Binder design against a bacterial RHS repeat protein

Target, RHS repeat protein: MVTKTAYRYDEMGRLVKAYKPFNLNFFCIHNGVITKKGDERFTTSFHYDSVTGGLTSIDFPDGSKETFQLDENGLPLEICYSNGLVSKRSYDDRSRLIEISEAGKNIHYVYDERDRVTNIMTPFGEMIYSYDQNGNVLSKTDPLGLTSTFEYDENDFLVKVIDALGGESFYEYSASGGLTKIVLPNGSIREIGYDEFERPVALK

Starting minibinder: DRFREFRRRAQNLILTMTPEEAMTRISNLLRRFFPGITASELQVMLAILRQFFAFNPGEASPEGMERFRALVDFIWALEQRKR

Here is the predicted structure of the unmutated complex.
């Protein structure tokens, strides 16, 4: 059965609620009693301006909230978080994000002619990315100057990461393309299963 | 199909880039793979991804996996609506 009740839409097709699926795999047990089940306590709610139709706020299950000021294209110019943090954003004439300003810290984005970010300028230094001809990230250098490199299989799936210390991580995928296995540099293994709807289930 | 291709690209971005940049790139992928997506739908997707994005190379967490599942569920629902 492929019944999906995780999302609710209004009459105009806009998403107004997102629920966790009913799933006992995500329950908490306290003194032998199940204290969670999938219901509206784990709901994300989306609110829209009655005049413009644009998204104005999101209520998250933990009680936190985000409110938005959007440009004419629906891109956030400002996001106000319930903890008081204000994130201000600006875009170029191609609607690409060029700057984020939060708590007096600025992050600036530089793009190549293919609209791929090549540099991110942060208060702590510069991030630098390089790409292959398919648009895959080949290398990333963080603000400390530490470089990671990435390798892909013939189908452009990421299969290997080499960190700046030479540590290697490996990645495997199902026939349907879902990530199934991560091998960490210390040899530890993380496995991901998928249900009949291709949704990740509990790790082993 | 288009969902498998989207999943591949999104997984690669989540595994290779910072969360903020992955969000930006996935926003562009959503526009390309789902050309009827509205600006409000895009912001909802990015908000979901921001709240559920915790996956990086070398670390996997139950919270990150649940957030990735929510993203997959939302994209699946969007794909069904297109038809």
């Amino acid at each position: 059965m492929v019944t999906k009740t995780a999302y609710r839409y209004d009459e105009m097709g806009r998403l107004v609620k997102a629920y966790k699926p009913f799933n006992l795999n995500f329950f908490c047990i306290h003194n032998g009693v199940i204290t969670k089940k999938g219901d509206e306590r784990f709901t994300t709610s989306f609110h829209y301006d009655s005049v413009t139709g644009g998204l104005t706020s999101i209520d998250f299950p933990d009680g936190s909230k985000e409110t938005f000021q959007l440009d004419e294209n629906g891109l956030p110019l400002e996001i106000c978080y319930s903890n008081g943090l204000v994130s201000k954003r600006s875009y170029d004439d191609r609607s690409r994000l060029i700057e984020i300003s939060e708590a007096g810290k600025n992050i600036h984005y530089v793009y190549d002619e293919r609209d791929r970010v090549t540099n991110i300028m942060t208060p702590f230094g510069e991030m630098i990315y390089s790409y292959d001809q398919n648009g895959n990230v080949l290398s990333k250098t963080d603000p400390l100057g530490l470089t990671s490199t990435f390798e892909y299989d013939e189908n452009d799936f990421l299969v290997k990461v080499i960190d700046a210390l030479g540590g290697e991580s490996f990645y495997e995928y199902s026939a349907s393309g879902g990530l199934t296995k991560i091998v960490l540099p210390n040899g530890s293994i993380r496995e991901i299963g998928y249900d009949e709807f291709e949704r990740p289930v509990a790790l082993k | 199909d288009r969902f498998r291709e989207f999943r591949r690209r999104a997984q690669n971005l989540i595994l290779t880039m910072t969360p903020e940049e992955a969000m930006t790139r996935i926003s562009n992928l959503l526009r390309r793979f789902f050309p009827g997506i509205t600006a409000s739908e895009l912001q909802v997707m990015l908000a979901i991804l921001r709240q559920f994005f915790a996956f990086n190379p070398g670390e996997a967490s139950p919270e990150g996996m649940e957030r990735f599942r929510a993203l997959v569920d939302f994209i699946w629902a969007l794909e069904q609506r297109k038809r």

All structures and binding outcomes here are computer predictions, not measurements.

1. Problem: What happens with binder replacements G58->A, in a loop, and R69->E, in helix 4? Solution: The predicted effect is neutral, so the starting design remains the current lead. A58 gives up only glancing contacts with target I182 and L184. E69 still lies against target P200 and adds Y194, suggesting that this contact does not need a positive charge.

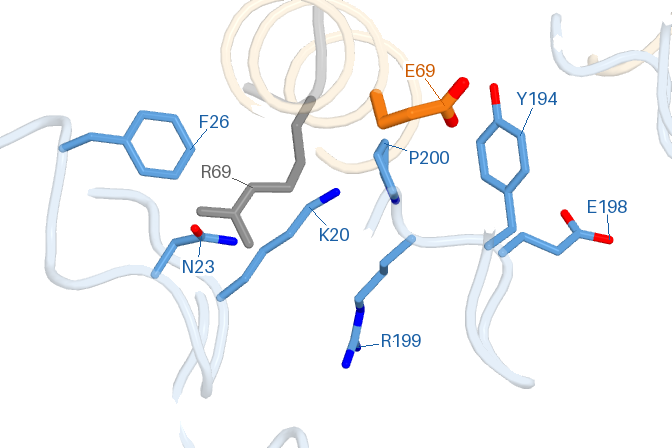
R69->E near target Y194, R199 and P200, with the old side chain gray, the new one orange and target residues blue. Here and below, any dashes link polar atoms that lie close in one sampled model; the discussion ignores those that don't recur across predictions.

2. Problem: How does the binder fare with N12->Y in helix 1 and T18->Y in the following loop? Solution: The predicted effect is strongly negative, and the mutant is dropped. N12 hydrogen-bonds to the backbone of target D156 and L158, while T18 meets target M127 and Y129. The mutant cannot be placed reliably; either bulky ring might disrupt the fit.

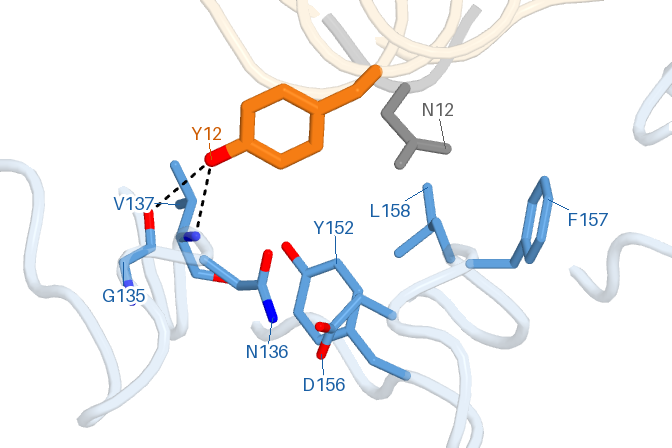
N12->Y near target Y152, D156 and L158.

3. Problem: What follows from Q51->K and F55->D in the binder's helix 3? Solution: The predicted effect is neutral, leaving the current lead unchanged. K51 stays against target F60 and trades a hydrogen bond to E66 for one to S64 and a salt bridge with D62. D55, replacing a residue with no lasting contact, brings a like charge near target D62, which may cancel any gain.

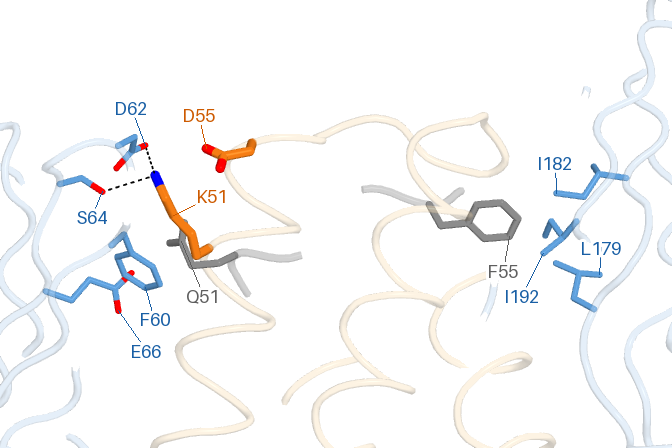
Q51->K and F55->D with target F60, D62, S64 and E66.

4. Problem: What if the binder takes R8->L in helix 1 and R50->F in helix 3? Solution: This mutant is set aside with a strongly negative predicted effect. R8 hydrogen-bonds to the backbone of target D156, and R50 forms a salt bridge with target E66. Hydrophobic side chains can do neither, which may explain why no dependable binding mode emerges.

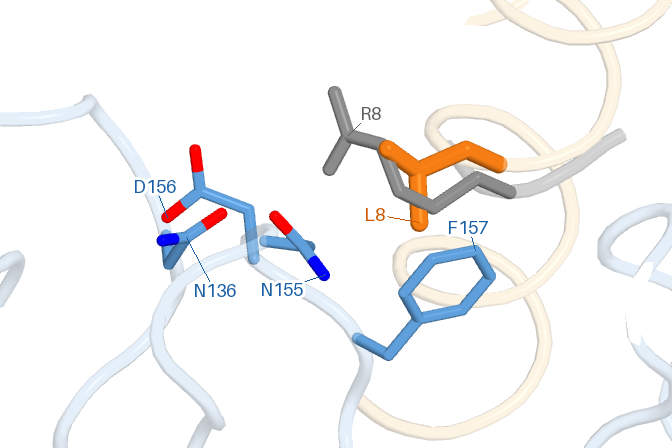
R8->L near target D156 and F157.

5. Problem: How do R4->T in binder helix 1 and R81->S in helix 4 compare with the current lead? Solution: Their predicted effect is negative, and neither is kept. R4 rests against target F157 and S176 and hydrogen-bonds to the A175 backbone, while R81 only grazes target Y9. Both shorter side chains lose touch, and binder R7 loses its backbone bond to target E198.

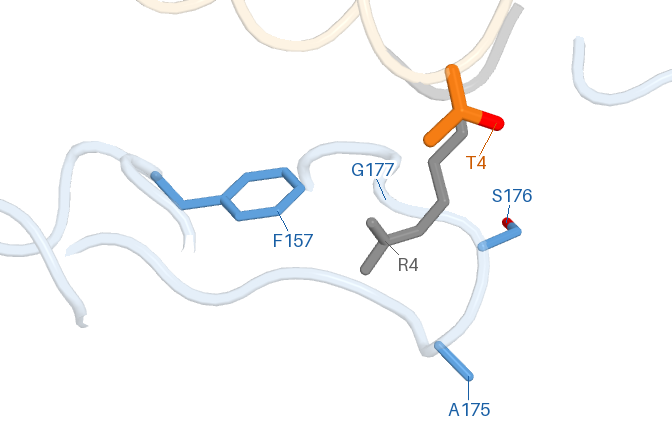
R4->T near target F157, A175 and S176.

6. Problem: What comes of E21->D in binder helix 2 and the loop replacement A60->L? Solution: The predicted effect is positive, making this mutant the current lead. Where E21 touches target V117, D21 meets I120 and hydrogen-bonds to Y129. A60 hardly reaches the target, but L60 settles against its hydrophobic I182, I192 and L203. Either replacement, or both, could account for the gain.

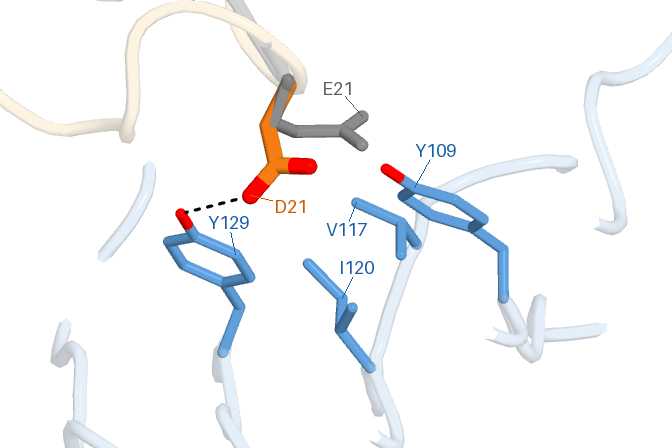
E21->D with target V117, I120 and Y129.

7. Problem: What do R8->E in binder helix 1 and F68->W in helix 4 do? Solution: A strongly negative predicted effect leaves the current lead in place. W68 keeps the contact with target P200 and adds L179. E8 still touches target F157 but cannot donate arginine's hydrogen bond to the D156 backbone, making it the likelier cause.

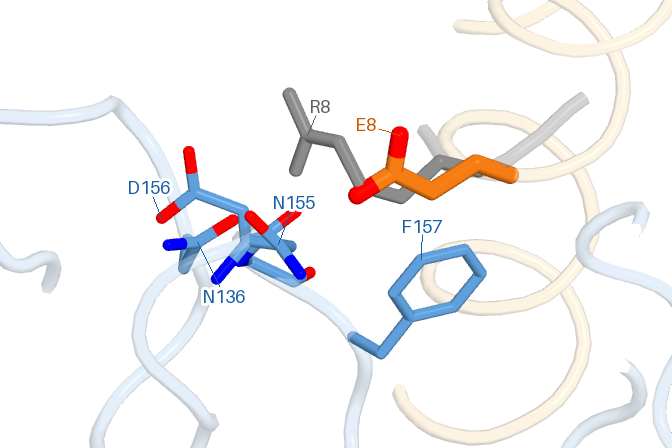
R8->E beside target D156 and F157.

8. Problem: How does the binder respond to D21->N in helix 2 and L60->N in the loop? Solution: The predicted effect is negative, so D21 and L60 stay. N21 preserves the contacts with target I120 and Y129. Polar N60 leaves the target's I182, I192 and L203 and merely brushes Y171, which points to lost hydrophobic burial.

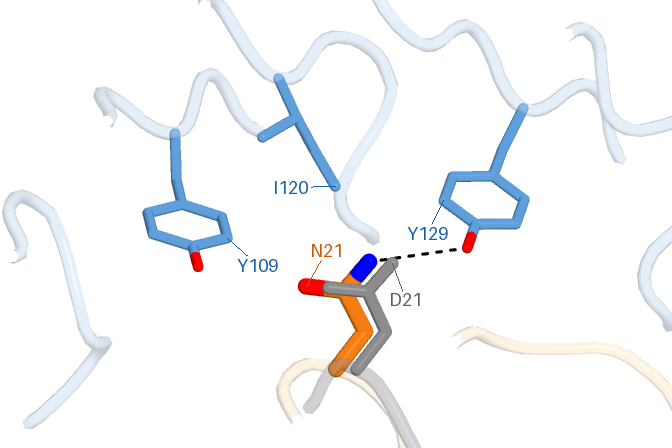
D21->N with target I120 and Y129.

9. Problem: What results from R7->Q in binder helix 1 and R69->M in helix 4? Solution: The pair has a negative predicted effect and is not kept. Q7 loses arginine's salt bridge with target E198 and hydrogen bond to the S176 backbone. M69 escapes the like charge of target R199 and spreads over I192, P200, V201 and L203. The binder also shifts, so the lost R7 bonds are only one possible explanation.

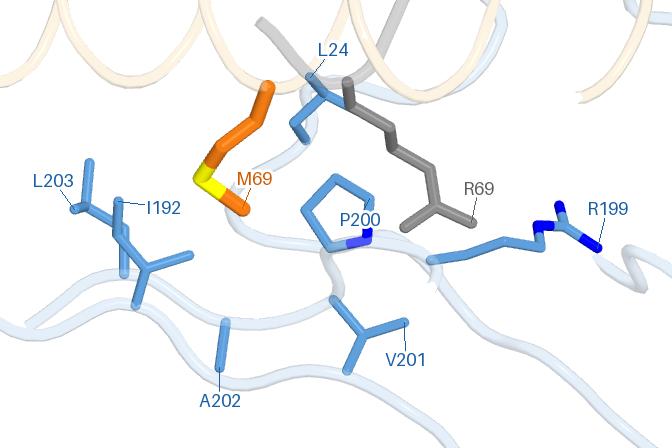
R69->M with target I192, P200, V201 and L203.

10. Problem: What about R4->S in binder helix 1 with M65->L in helix 4? Solution: The predicted effect is neutral, and the current lead stands. S4 loses contact with target S176 and the salt bridge with E198, while L65 withdraws from target I192, P200 and L203. The contacts do not explain why this costs so little.

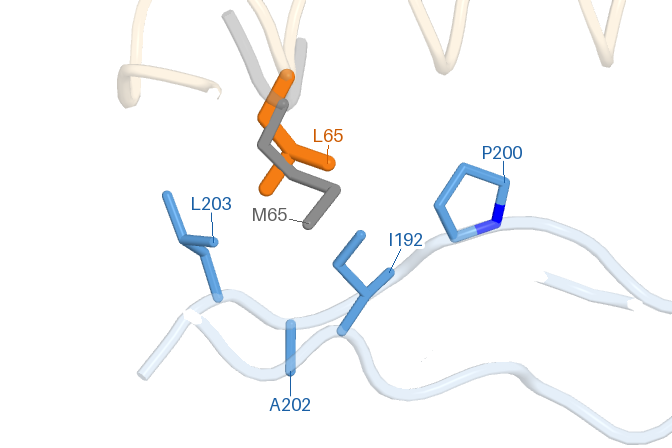
M65->L near target I192, P200 and L203.

11. Problem: What happens with Q11->L in binder helix 1 and T18->E in the adjoining loop? Solution: With a positive predicted effect, this mutant becomes the current lead. L11 exchanges hydrogen bonds to the backbone of target G177 and L179 for hydrophobic contact with L179. E18 keeps the backbone bond to target Y129, touches M127 and adds a salt bridge with K140. Both changes plausibly help, but neither is tested alone.

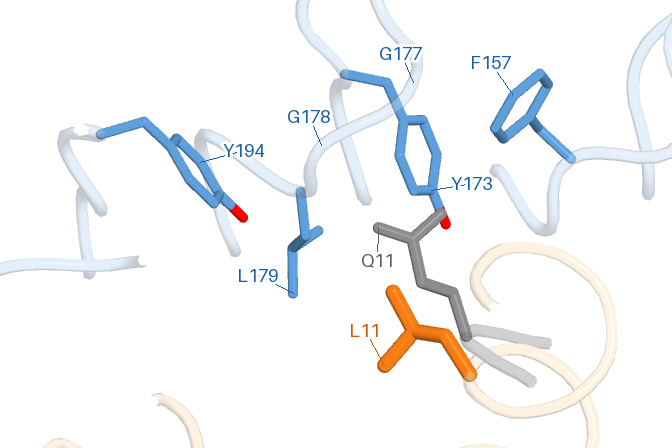
Q11->L with target G177, G178 and L179.

12. Problem: How does the binder fare with P57->F in a loop and F74->K in helix 4? Solution: The predicted effect is negative, and both are discarded. F57 reaches target L179, whereas proline only skims I182. F74 lies against target Y7 and L15, with a backbone bond to Y7; K74 makes no lasting contact, perhaps because its charge suits that hydrophobic surface poorly.

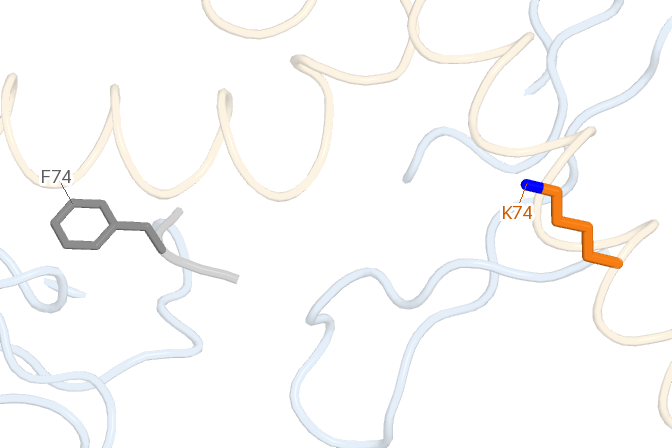
F74->K, with the old binder laid onto the new pose and no target residue close enough to draw.

13. Problem: What follows from R50->N in binder helix 3 and F74->V in helix 4? Solution: Here the predicted effect is strongly negative, so the current lead is retained. N50 loses the salt bridge with target E66 and the contacts with I79 and Y81, probably being too short. V74 moves from target Y7 and L15 to F27 and I34. Either change could be responsible.

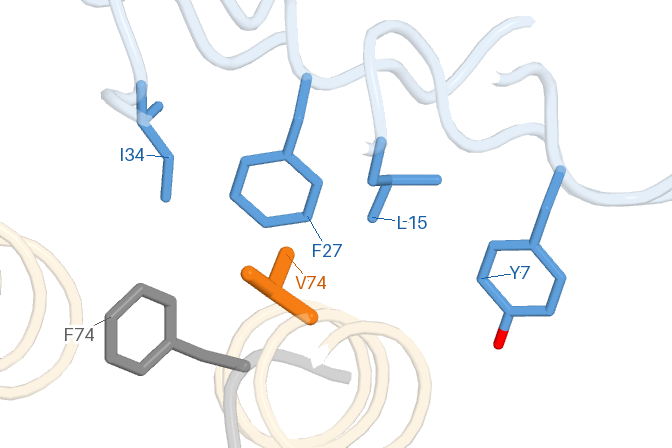
F74->V with target Y7, L15, F27 and I34.

14. Problem: What do V44->I in binder helix 3 and R69->K in helix 4 bring? Solution: The predicted effect is positive, and the mutant takes over as the current lead. I44 touches target L15 and F46 as valine does, perhaps filling the space better. K69 keeps target P200 but loses a salt bridge with D195. Elsewhere, binder W76 gains contact with target R199 and a hydrogen bond to the F197 backbone. The source of the gain is uncertain.

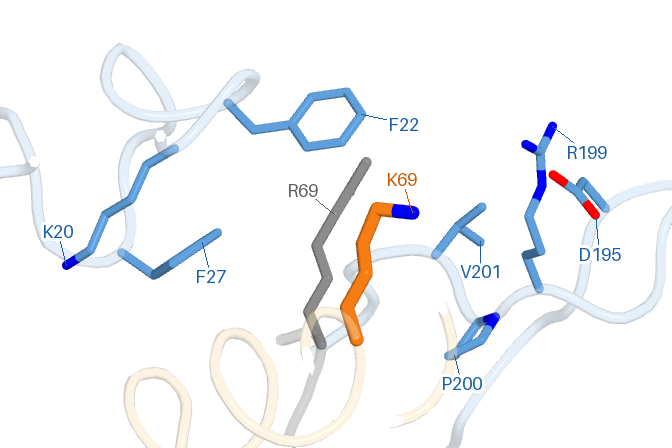
R69->K near target D195, R199 and P200.

15. Problem: What comes of N12->D in binder helix 1 and L60->I in the loop? Solution: The mutant shows a strongly negative predicted effect and is dropped. D12 keeps the hydrogen bond to the target's L158 backbone but loses that to D156, probably because aspartate lacks asparagine's donor group. I60 shifts from target I182 and I192 to L179, so side-chain shape may matter too.

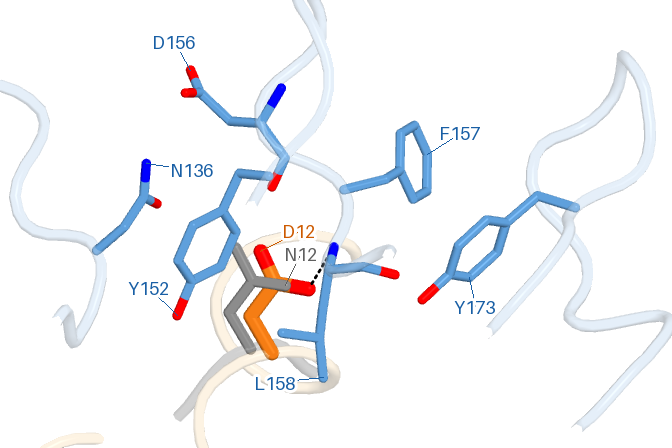
N12->D with target Y152, D156 and L158.

16. Problem: How do E20->D and R31->D in binder helix 2 affect the design? Solution: Their predicted effect is strongly negative, and neither is carried forward. E20 forms a salt bridge with target R89 and rests against I100; the shorter D20 loses both. R31 has only faint contact with target N73 and L75, and D31 has none that lasts, so lost reach at position 20 seems the likelier cause.

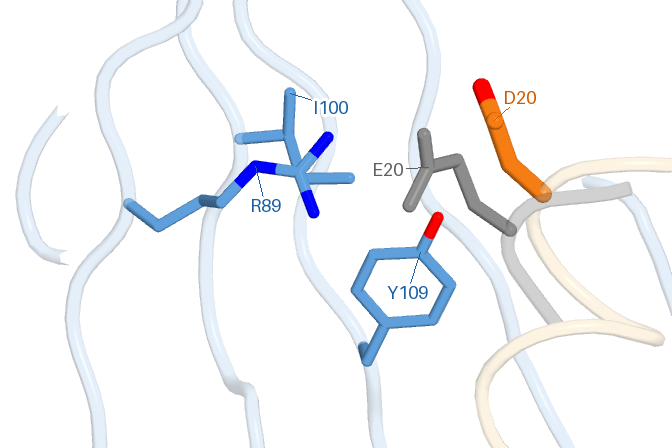
E20->D near target R89, I100 and Y109.

17. Problem: What happens with R50->K in binder helix 3 and F74->L in helix 4? Solution: The predicted effect is strongly negative, and the current lead holds. K50 forfeits the salt bridge with target E66, instead hydrogen-bonding to Y81 near the like charge of R89. L74 touches target Y7, which F74 only grazes in the current lead. This suggests that positive charge alone cannot replace R50.

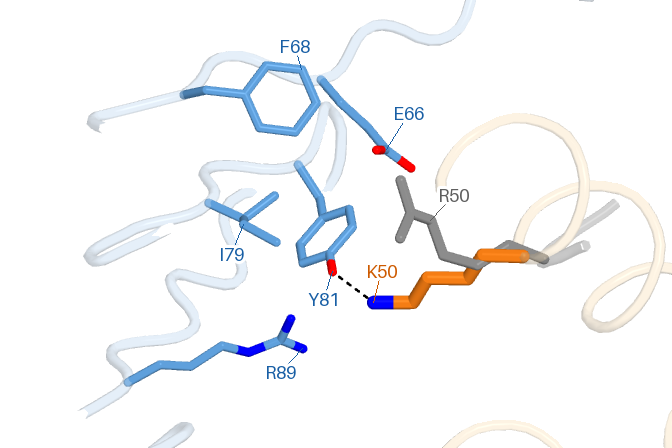
R50->K with target E66, Y81 and R89.

The best design is mutant 14, which carries Q11->L, T18->E, E21->D, V44->I, A60->L and R69->K. Its predicted binding is far better than the starting design's, and its interface is modelled with confidence.

Final sequence: DRFREFRRRALNLILTMEPEDAMTRISNLLRRFFPGITASELQIMLAILRQFFAFNPGELSPEGMERFKALVDFIWALEQRKR

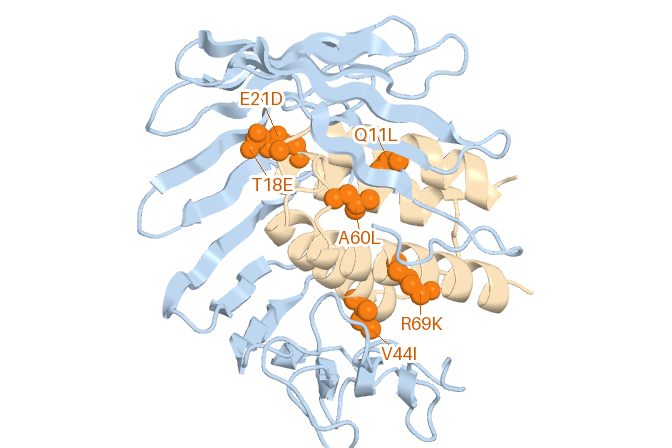
The final complex, with the target pale blue, the binder pale orange and side chains that differ from the start as orange spheres.

What does this target want from a binder? Because replacements come in pairs, each preference is an inference. The predictions favor polar side chains with the right reach and hydrogen-bond donors: binder R8 and N12 for the target backbone at D156 and L158, R7 for target E198, E20 for target R89 and R50 for target E66. They also favor binder E18 beside target K140 and a short hydrogen-bonding residue such as D21 at target Y129.

Among hydrophobic contacts, the predictions favor binder L11 against target L179, I44 against target L15 and F46, and L60 against target I182 and I192. Binder F74 is worth retaining, though its final contact is faint, while positions 51, 58 and 65 appear more tolerant. They disfavor shortening binder R7 or E20, replacing R8, N12 or R50 even with close relatives where tried, and putting a polar or beta-branched side chain at position 60.